The target here is a DUF4352 domain-containing protein from Streptomyces; DUF marks a domain of unknown function. The binder is a nanobody, a single antibody domain that grips mainly with three loops, CDR1 to CDR3. The chemical problem is a mixed surface. Positive and negative charges sit close together among small polar side chains, with only a few greasy spots to cover. A side chain that suits one neighbor may clash with the next, so each substitution has to be judged by everything around it.

Every structure and every effect on binding described here comes from computation, not from a laboratory measurement.

Target sequence: MHVRTGIAAVAAVIGALTLTACDTGSTVVDKPKGNAAAEADSGKDATKETKEKSSAPEVAKVGDTLTLKGMEDGSRLDVTVVKVADPAKPADEFTEPDSGKRFVGVQFKLVNTGKAVYNDSPSNGARIADSEGQQFDSTIADITAGPSMSSSLTLKPGAKGLGWIVFEVPKASKIDTVQFTMDSGFADQTGEWKLR

Starting nanobody: QVQLQESGGGLVQAGGSLRLSCAASGRTSNVYKYGWFRQAPGTEREFVAAIRVRSGDPYYADSVKGRFTISIDKAKNTVYLQMNSLKPEDTAVYYCAAKADLPGAKSENYWGQGTQVTVSS

This is the structural model for those sequences.
């Protein structure tokens, strides 16, 4: 009498692959969160401010903070492009740009707003792009603008890091985009700032 | 479109060495970065090392710097992780990863199945 007929209910509900969008390519995060989000939470001027803000399609610029997730659960950074130095002056005659090239420096501030420890080489997740869409990886160089980002950074929850990441680009290139991706570029979300 | 196959894991005594390999196949021409990550039971996956394909520049986590070396043989599309002075805390499943460019400033990750490294004290 006892037949194993009760097992059929499992298949359709699992839809497990609908939960696993993580195998898709990276997503671009370019809407600022920082002070704008905090101001919206104030709620004090909601009536007036609501009318003005609902149609603001702006993207992140220098000074703006983007919230990015890492690969691990609870891995999250607030990432700010603080400054750009273009051109950036080499601090060391051994790391001067090649003939026909220049350095561009980008100062990043990373705040661990997640629950996991962040352990990474942040420069390996940074790229810049020119107006023609050509992308450039970082290079190892010290510049006079300030201290370099650590090549091996550990941030416990609540900790922050600040430093310059340097890029070598053709002198004629017009650099207009900065990107950052957590976990040496292997995280799913890429932050993007326009330099216009 | 990129397949990654790790090999070279195994059991080794503390202080010993192992060399991991990651053979990449498929549409590897857009891969610009390879990496090694590891995960021990009851822990989250952590970054170990990465290498940029074009420049060959390596990057390391603090916990392995000076003991591990990442390298690439571009002709074979194979990435290596030389692990020296192994410690029990290096025991984990090691995963190879590849990151490939896509149109529109997008990118895509590929992962291997992992290879077990066990370091006995």
């Amino acid at each position: 009498m006892h037949v194993r007929t009760g097992i059929a209910a499992v298949a359709a509900v699992i839809g497990a692959l609908t939960l696993t969008a993580c195998d898709t390519g990276s997503t671009v995060v370019d809407k600022p969160k920082g002070n704008a989000a905090a101001e919206a939470d104030s709620g004090k001027d909601a009536t007036k401010e609501t009318k003005e803000k609902s149609s603001a399609p702006e993207v992140a610029k220098v000074g703006d903070t983007l919230t990015l997730k890492g690969m691990e659960d609870g891995s999250r950074l607030d990432v700010t492009v603080v400054k750009v130095a273009d051109p950036a002056k080499p601090a060391d005659e051994f790391t001067e740009p090649d003939s026909g090239k220049r350095f561009v420096g980008v100062q990043f501030k990373l705040v661990n707003t997640g629950k996991a420890v962040y352990n990474d080489s942040p420069s390996n997740g940074a790229r810049i792009a020119d107006s023609e869409g050509q992308q450039f990886d970082s290079t190892i160089a010290d510049i006079t603008a300030g201290p370099s980002m650590s090549s091996s950074l550990t941030l416990k929850p609540g900790a922050k890091g600040l430093g310059w990441i340097v890029f070598e680009v053709p002198k004629a290139s017009k650099i207009d985009t900065v990107q950052f991706t957590m976990d040496s570029g292997f995280a799913d979300q890429t932050g993007e700032w326009k330099l216009r | 479109q990129v397949q990654l196959q790790e090999s070279g894991g195994g059991l080794v005594q503390a202080g010993g060495s192992l060399r991991l390999s990651c053979a990449a196949s498929g549409r590897t021409s857009n891969v610009y970065k390879y990496g090694w990550f590891r995960q021990a039971p009851g822990t989250e996956r952590e970054f170990v090392a990465a290498i940029r394909v074009r420049s060959g520049d390596p990057y390391y986590a603090d916990s392995v710097k000076g003991r591990f070396t990442i390298s690439i043989d571009k002709a074979k599309n194979t990435v290596y992780l030389q692990m020296n002075s192994l410690k029990p805390e290096d025991t984990a499943v090691y995963y190879c990863a590849a990151k490939a460019d896509l149109p529109g400033a997008k990118s895509e990750n590929y992962w291997g199945q992992g290879t077990q490294v066990t370091v006995s004290s």

Residue numbers simply count along each chain as shown, not by an antibody numbering scheme.

In the starting model, three target areas stand out. Binder D101, in CDR3, forms a salt bridge with target R127, and binder Y32, in CDR1, rests against the same arginine. Target N124 meets binder K33, R52 and Y59. Target F186 is covered by K33, F37, A97, K99 and N109 of the binder, and K99 and N109 also hydrogen-bond to the target backbone at G185 and F186. R52 reaches S138 and D137 as well. This is the first running best.

The first design combines Y32R in CDR1 with E108T in CDR3. With both installed, the binder is predicted to prove inferior, and the running best stays. Y32 had lain against target R127, while E108 only grazed D23. The model settles on no reliable pose for the variant, so its new contacts can't be read. One plausible cost is that arginine brings a second positive charge toward R127.

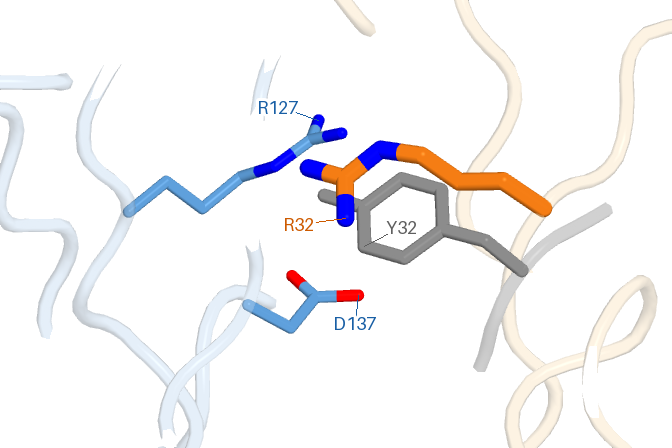
Close-up of Y32R, with the old side chain in gray, the new one in orange and target residues R127 and D137 in blue. Only one of the repeated predictions is pictured each time, with dashes for its possible hydrogen bonds; the text follows the consensus of the predictions, so the two can differ.

The next design pairs Y32R with A50H, in CDR2. Its computed effect on binding is unfavorable, so neither change is kept. A50 had made only slight contact with target N124 and S184, and histidine offers a larger, polar ring there. Again the variant's pose is too uncertain to show what either new side chain does. Charge repulsion at R127 remains a possible cost, but the pair can't be separated.

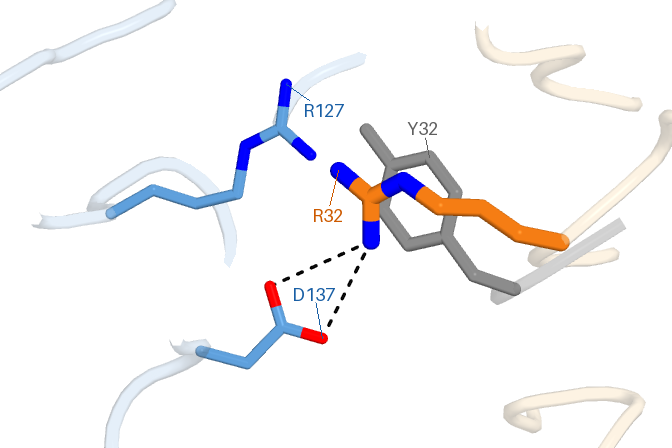
Close-up of Y32R beside target residues R127 and D137.

Now come Y32E in CDR1 and S107N and N109H in CDR3. Relative to the running best, the trio is likely detrimental to binding, by prediction, and is set aside. Glutamate should suit R127 on charge alone, so position 32 offers no obvious explanation. N109 had more to lose: it hydrogen-bonds to the backbone of target F186 and covers its ring. Histidine is bulkier and may not fit the same way, though the variant has no dependable pose to check.

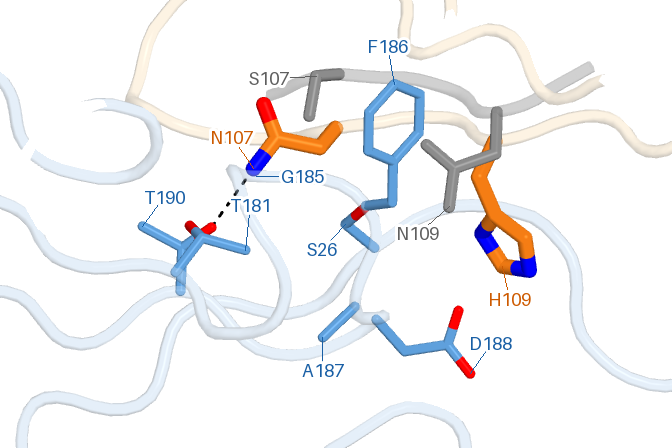
Close-up of S107N and N109H near target residues S26, T181, G185, F186, A187, D188 and T190.

Another trio follows: R54N and Y59N in CDR2, with D101S in CDR3. With these installed, the binder is expected to be the inferior one, and the running best is unchanged. R54 had no steady partner, and Y59 lay against target S121 and N124. D101 held the salt bridge to R127. Serine carries no charge and can't replace that bridge, which is a likely part of the loss, although the new pose is unresolved.

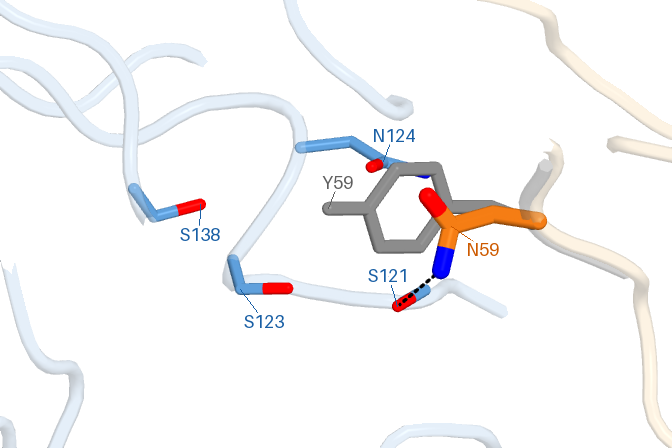
Close-up of Y59N near target residues S121, S123, N124 and S138.

K33R and Y34D, both in CDR1, are next, joined by E108Y in CDR3. The modelled effect on binding is unfavorable, and the design is dropped. K33 had hydrogen-bonded to the target backbone at N124 and S184 while covering N124 and F186; arginine keeps the positive charge but changes the shape. Y34 lightly touched F186. Aspartate puts a negative charge near that greasy ring, a plausible penalty. The model gives no trustworthy arrangement for any of the three.

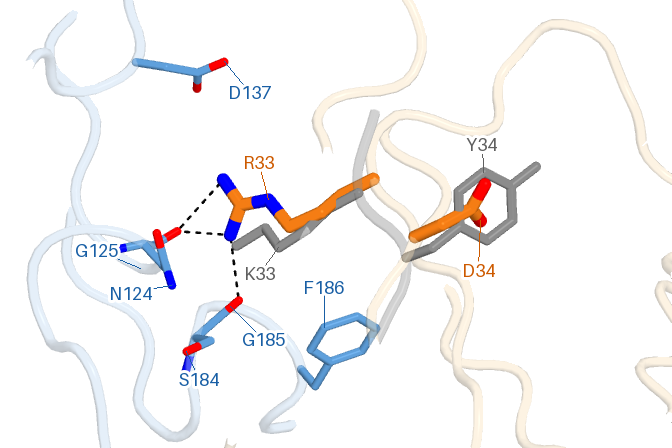
Close-up of K33R and Y34D near target residues N124, G125, D137, S184, G185 and F186.

A97F and K99V change two CDR3 positions that both cover target F186. Together they are likely detrimental relative to the running best, according to the prediction, so A97 and K99 stay. K99 also hydrogen-bonds to the backbone of G185. Valine's side chain can't make a hydrogen bond, so that link would have to go. Phenylalanine adds a large ring where a small alanine had fitted, but how it would settle is unclear.

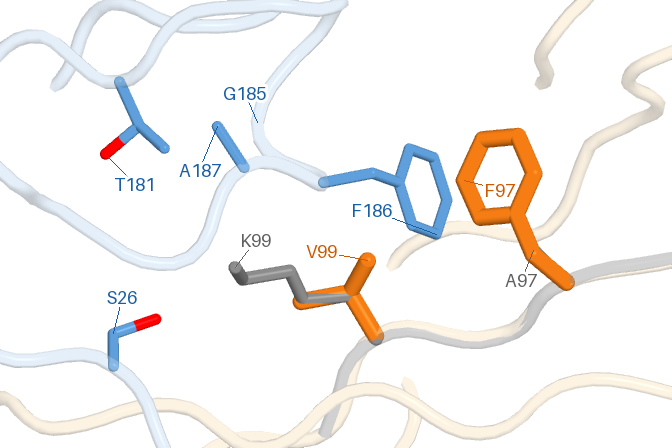
Close-up of A97F and K99V, laid onto the earlier design's pose, near target residues S26, T181, G185, F186 and A187.

A98G and S107E are also in CDR3. With both installed, the binder is predicted to prove superior, by a plain margin, and both are carried forward. G98 touches F186 as lightly as A98 did. S107 had only brushed target S26, whereas E107 forms a salt bridge with R127, adding to the one from D101. A second negative charge beside that arginine is a sensible reason for the gain. The whole pose also shifts, and the two substitutions weren't tested apart.

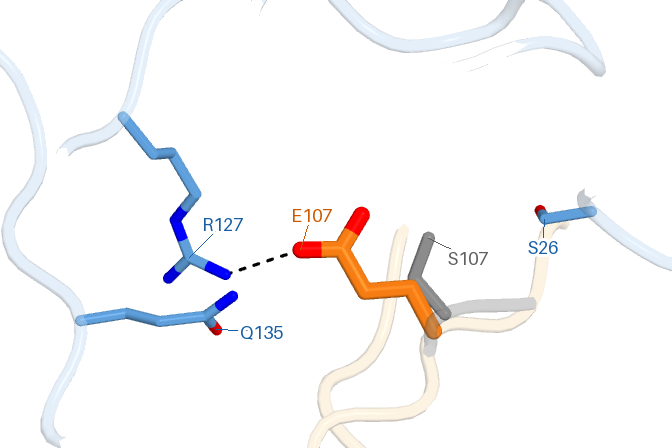
Close-up of S107E near target residues S26, R127 and Q135.

On this new running best, Y32L and K33E alter neighboring CDR1 residues. Their computed effect on binding is strongly unfavorable, and neither is kept. Y32 still rests on R127, and K33 still hydrogen-bonds to the backbone of N124 and S184 while covering F186. K33E reverses the charge at a well-connected position, so the lysine's contacts are unlikely to survive. No clear pose emerges to confirm this.

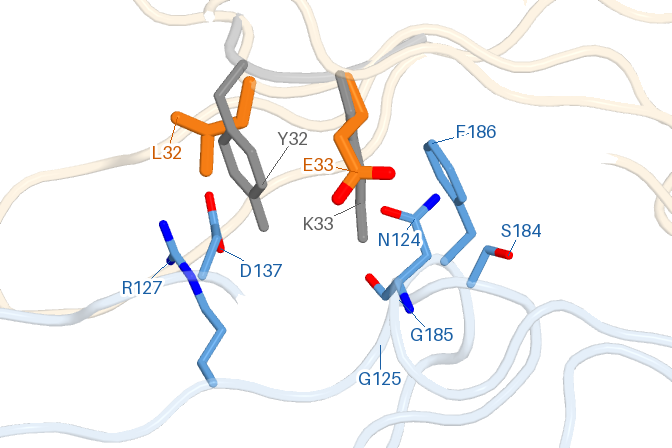
Close-up of Y32L and K33E, laid onto the earlier design's pose, near target residues N124, G125, R127, D137, S184, G185 and F186.

Y32R and A50H return as a pair, now alongside E107. Relative to the running best, they are likely to be detrimental to binding, with a large predicted drop, so Y32 and A50 remain. The starting contacts are much as before: Y32 against R127, A50 just reaching N124. The model can't place the variant with confidence. Crowding positive charge around R127 is still a reasonable suspicion, and R52 is another arginine on this side of the binder.

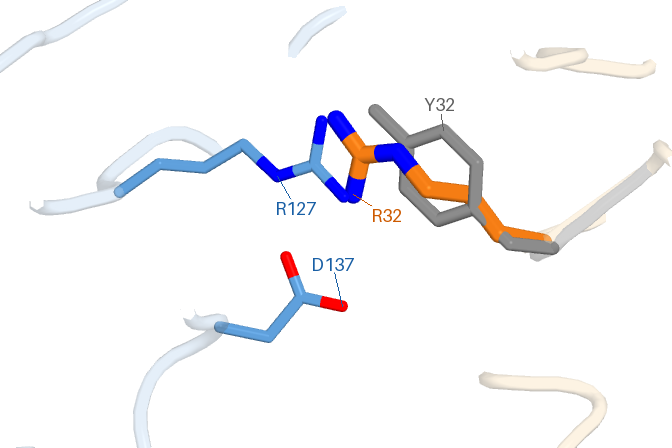
Close-up of Y32R, laid onto the earlier design's pose, beside target residues R127 and D137.

Y32L in CDR1, D57S in CDR2 and D101R in CDR3 form the next design. With them installed, the binder is predicted to prove inferior, and all three are discarded. D57 only skims target I140, but D101 is bonded to R127 through opposite charge. Arginine turns that attraction into likely repulsion, which is the simplest explanation, even though the variant's own contacts are unresolved.

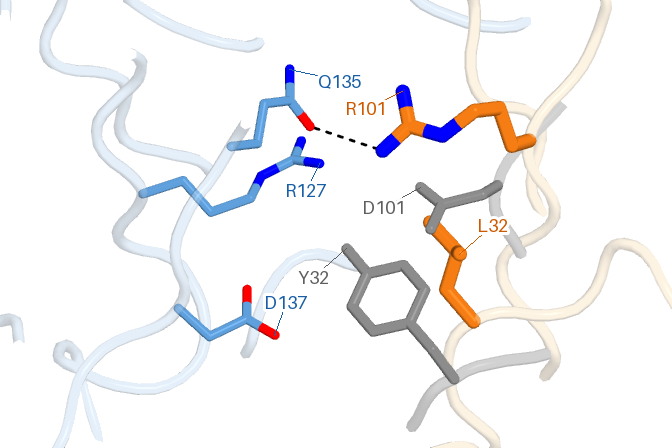
Close-up of Y32L and D101R near target residues R127, Q135 and D137.

D57E in CDR2 comes with G98A in CDR3, which restores the starting alanine. The modelled effect on binding is strongly unfavorable, and the running best keeps D57 and G98. Both changes look mild: glutamate keeps the charge of aspartate, and alanine is only slightly larger than glycine. The old residues had little contact with I140 and F186. These contacts don't explain so large a loss, and there is no reliable new pose to consult.

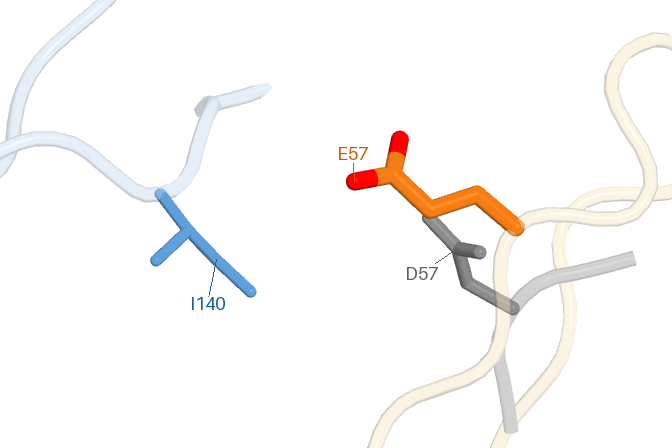
Close-up of D57E beside target residue I140.

Y32R and A50H now appear with a third substitution, R52F in CDR2. Relative to the running best, the trio is likely beneficial for binding, with a large predicted gain, and all three are carried forward. R32 remains close to R127 but now forms a salt bridge with target D137. H50 rests on N124, and F52 covers N124 and D137, giving up R52's hydrogen bonds to N124, S123 and S138. On this same background, the pair without R52F fared far worse, so R52F makes the difference in their company. Removing a competing positive charge near D137 may be why. The pose shifts too, and binder R45 and F47 lose contacts with M71 and S184.

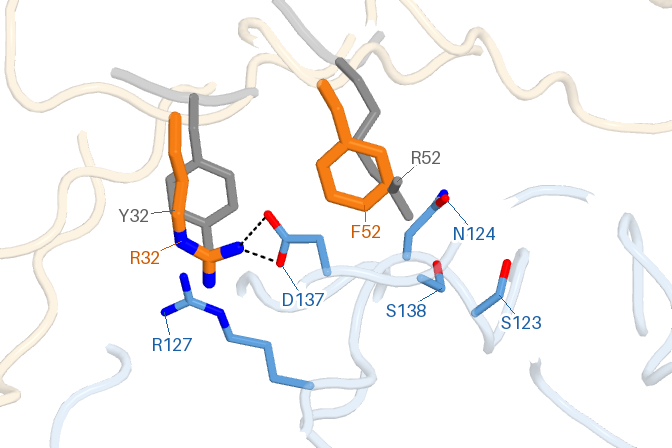
Close-up of Y32R and R52F near target residues S123, N124, R127, D137 and S138.

Y59T in CDR2 and A105G in CDR3 are tried next. With both installed, the binder is predicted to prove superior, by a plain margin, and both are kept. Y59 had covered N124 and I140. T59 is smaller, lies against S121 and hydrogen-bonds to N124, a polar match that may help. G105 only grazes Q135. Elsewhere, R45 now meets E72, F47 regains S184, and H50 gains a hydrogen bond to N124. The contacts alone can't say which substitution matters more.

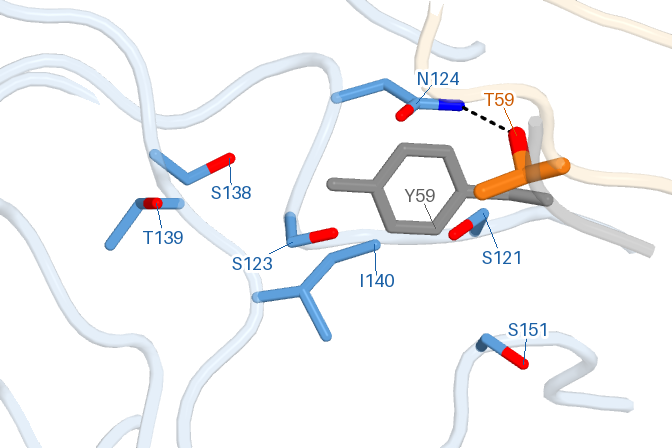
Close-up of Y59T near target residues S121, S123, N124, S138, T139, I140 and S151.

R32Y and H50A restore two starting residues while F52 stays. Their computed effect on binding is strongly unfavorable, so R32 and H50 remain. Y32 still leans on R127 but has no charge to bridge D137. A50 scarcely reaches N124, where H50 had both packed and hydrogen-bonded. Losing those polar and charged contacts is a likely cause. Contacts from D57 to I140, and from Y60 and K65 to S152, disappear as well.

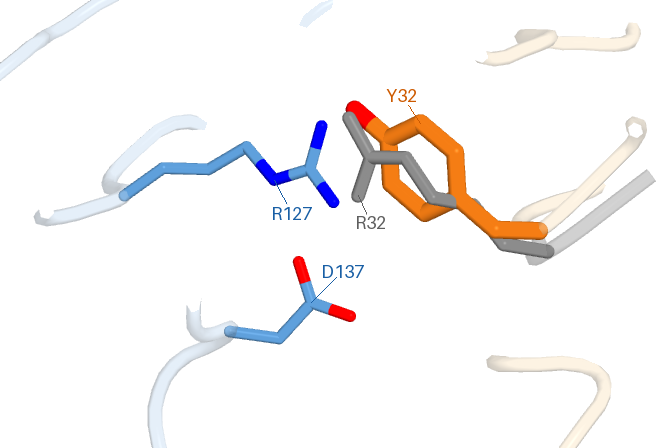
Close-up of R32Y beside target residues R127 and D137.

The next design carries K33L and Y34F in CDR1 and F52L in CDR2. Relative to the running best, it is likely detrimental to binding, with a large predicted loss, and nothing is carried over. K33 holds the backbone at N124 and S184, and F52 covers N124 and D137. Leucine at 33 can't hydrogen-bond through its side chain, a probable cost. Leucine at 52 also gives up the aromatic ring, but no firm pose shows the consequence.

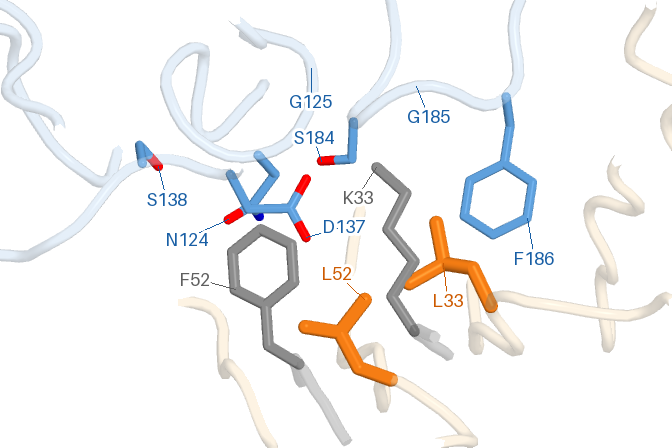
Close-up of K33L and F52L near target residues N124, G125, D137, S138, S184, G185 and F186.

R32I, in CDR1, is paired with D57H in CDR2. With both installed, the binder is predicted to prove far inferior, and the running best holds. I32 has only faint contact with R127 and, being uncharged, loses the salt bridge to D137, the likeliest reason for the drop. H57 still covers I140, as D57 did. T59 loses S121, and a backbone hydrogen bond to S152 passes from Y60 to D62.

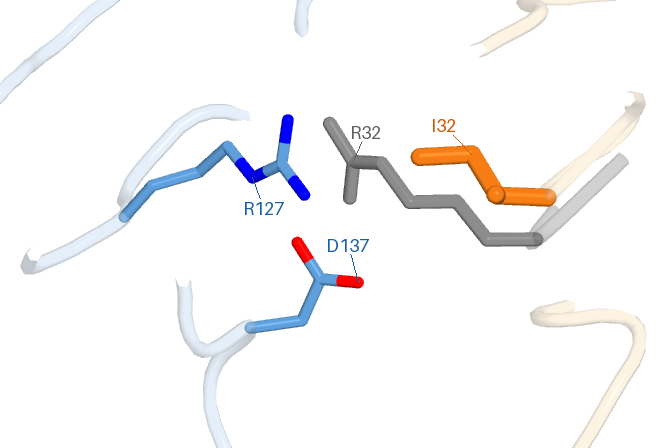
Close-up of R32I beside target residues R127 and D137.

H50E in CDR2 joins G98F and D101W in CDR3. The modelled effect on binding is strongly unfavorable, and all three are rejected. H50 had rested on N124 and hydrogen-bonded to it, G98 sat lightly by F186, and D101 bridged R127. Tryptophan has no charge with which to keep that bridge, so its loss probably contributes. The pose is too uncertain to weigh the other two.

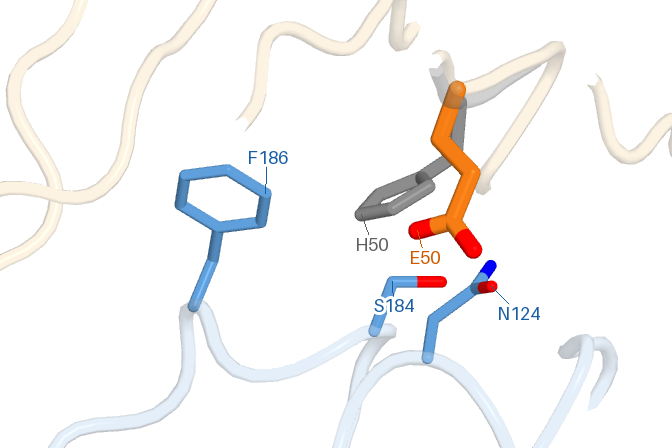
Close-up of H50E, laid onto the earlier design's pose, near target residues N124, S184 and F186.

H50Q in CDR2 and K99T in CDR3 form another pair. Relative to the running best, they are likely detrimental to binding, again with a large predicted loss, so H50 and K99 stay. Q50 keeps both the packing and the hydrogen bond at N124. T99, much shorter than lysine, only brushes G185 and F186 and loses the backbone hydrogen bond, which looks like the clearer cost. The pose also shifts, and F52 leaves N124, so the blame can't be assigned to one residue.

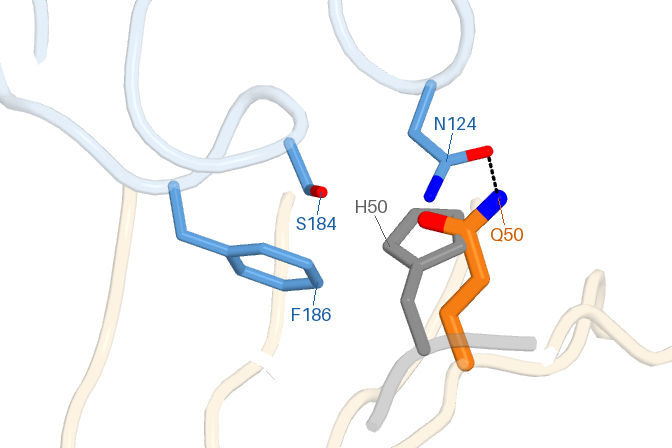
Close-up of H50Q near target residues N124, S184 and F186.

The overall best is therefore the design that added Y59T and A105G. It differs from the start by Y32R, A50H, R52F, Y59T, A98G, A105G and S107E, and is predicted to bind far better.

Final nanobody: QVQLQESGGGLVQAGGSLRLSCAASGRTSNVRKYGWFRQAPGTEREFVAHIFVRSGDPTYADSVKGRFTISIDKAKNTVYLQMNSLKPEDTAVYYCAGKADLPGGKEENYWGQGTQVTVSS

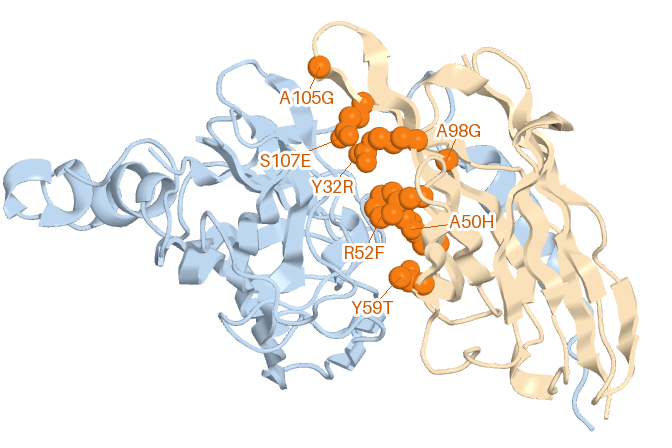
The whole final complex, with the target in pale blue, the binder in pale orange and the side chains that differ from the start as orange spheres.

What does this target want from a binder? Around target R127, the predictions favor negative charge: D101 and E107 both bridge it, and every design that replaced D101 with serine, arginine or tryptophan did worse, though always with other changes. Position 32 favors arginine only in the right company. It can bridge D137 when F52 replaces R52 and H50 is present; with R52 in place, the same arginine and histidine fared worse.

At N124, the favored set is H50, F52 and T59: a polar ring, an aromatic surface and a small hydrogen-bonding side chain. Glutamine at 50 kept the contacts yet came with a large loss, so contact alone is no guarantee.

Around F186, the predictions favor keeping K33 and K99, whose side chains reach the target's backbone as well as the ring, along with N109 and a small A97. Arginine, glutamate and leucine at 33, and valine and threonine at 99, all appeared in weaker designs. D57 is best left alone too, since serine, glutamate and histidine there never came with a gain, for reasons the contacts leave open.

What to avoid, then, is extra positive charge near R127 without a partner such as D137, uncharged replacements for the bridging residues, and short or greasy side chains where a lysine holds the backbone. Because most substitutions were tested together, these are leanings to test one at a time, not settled rules.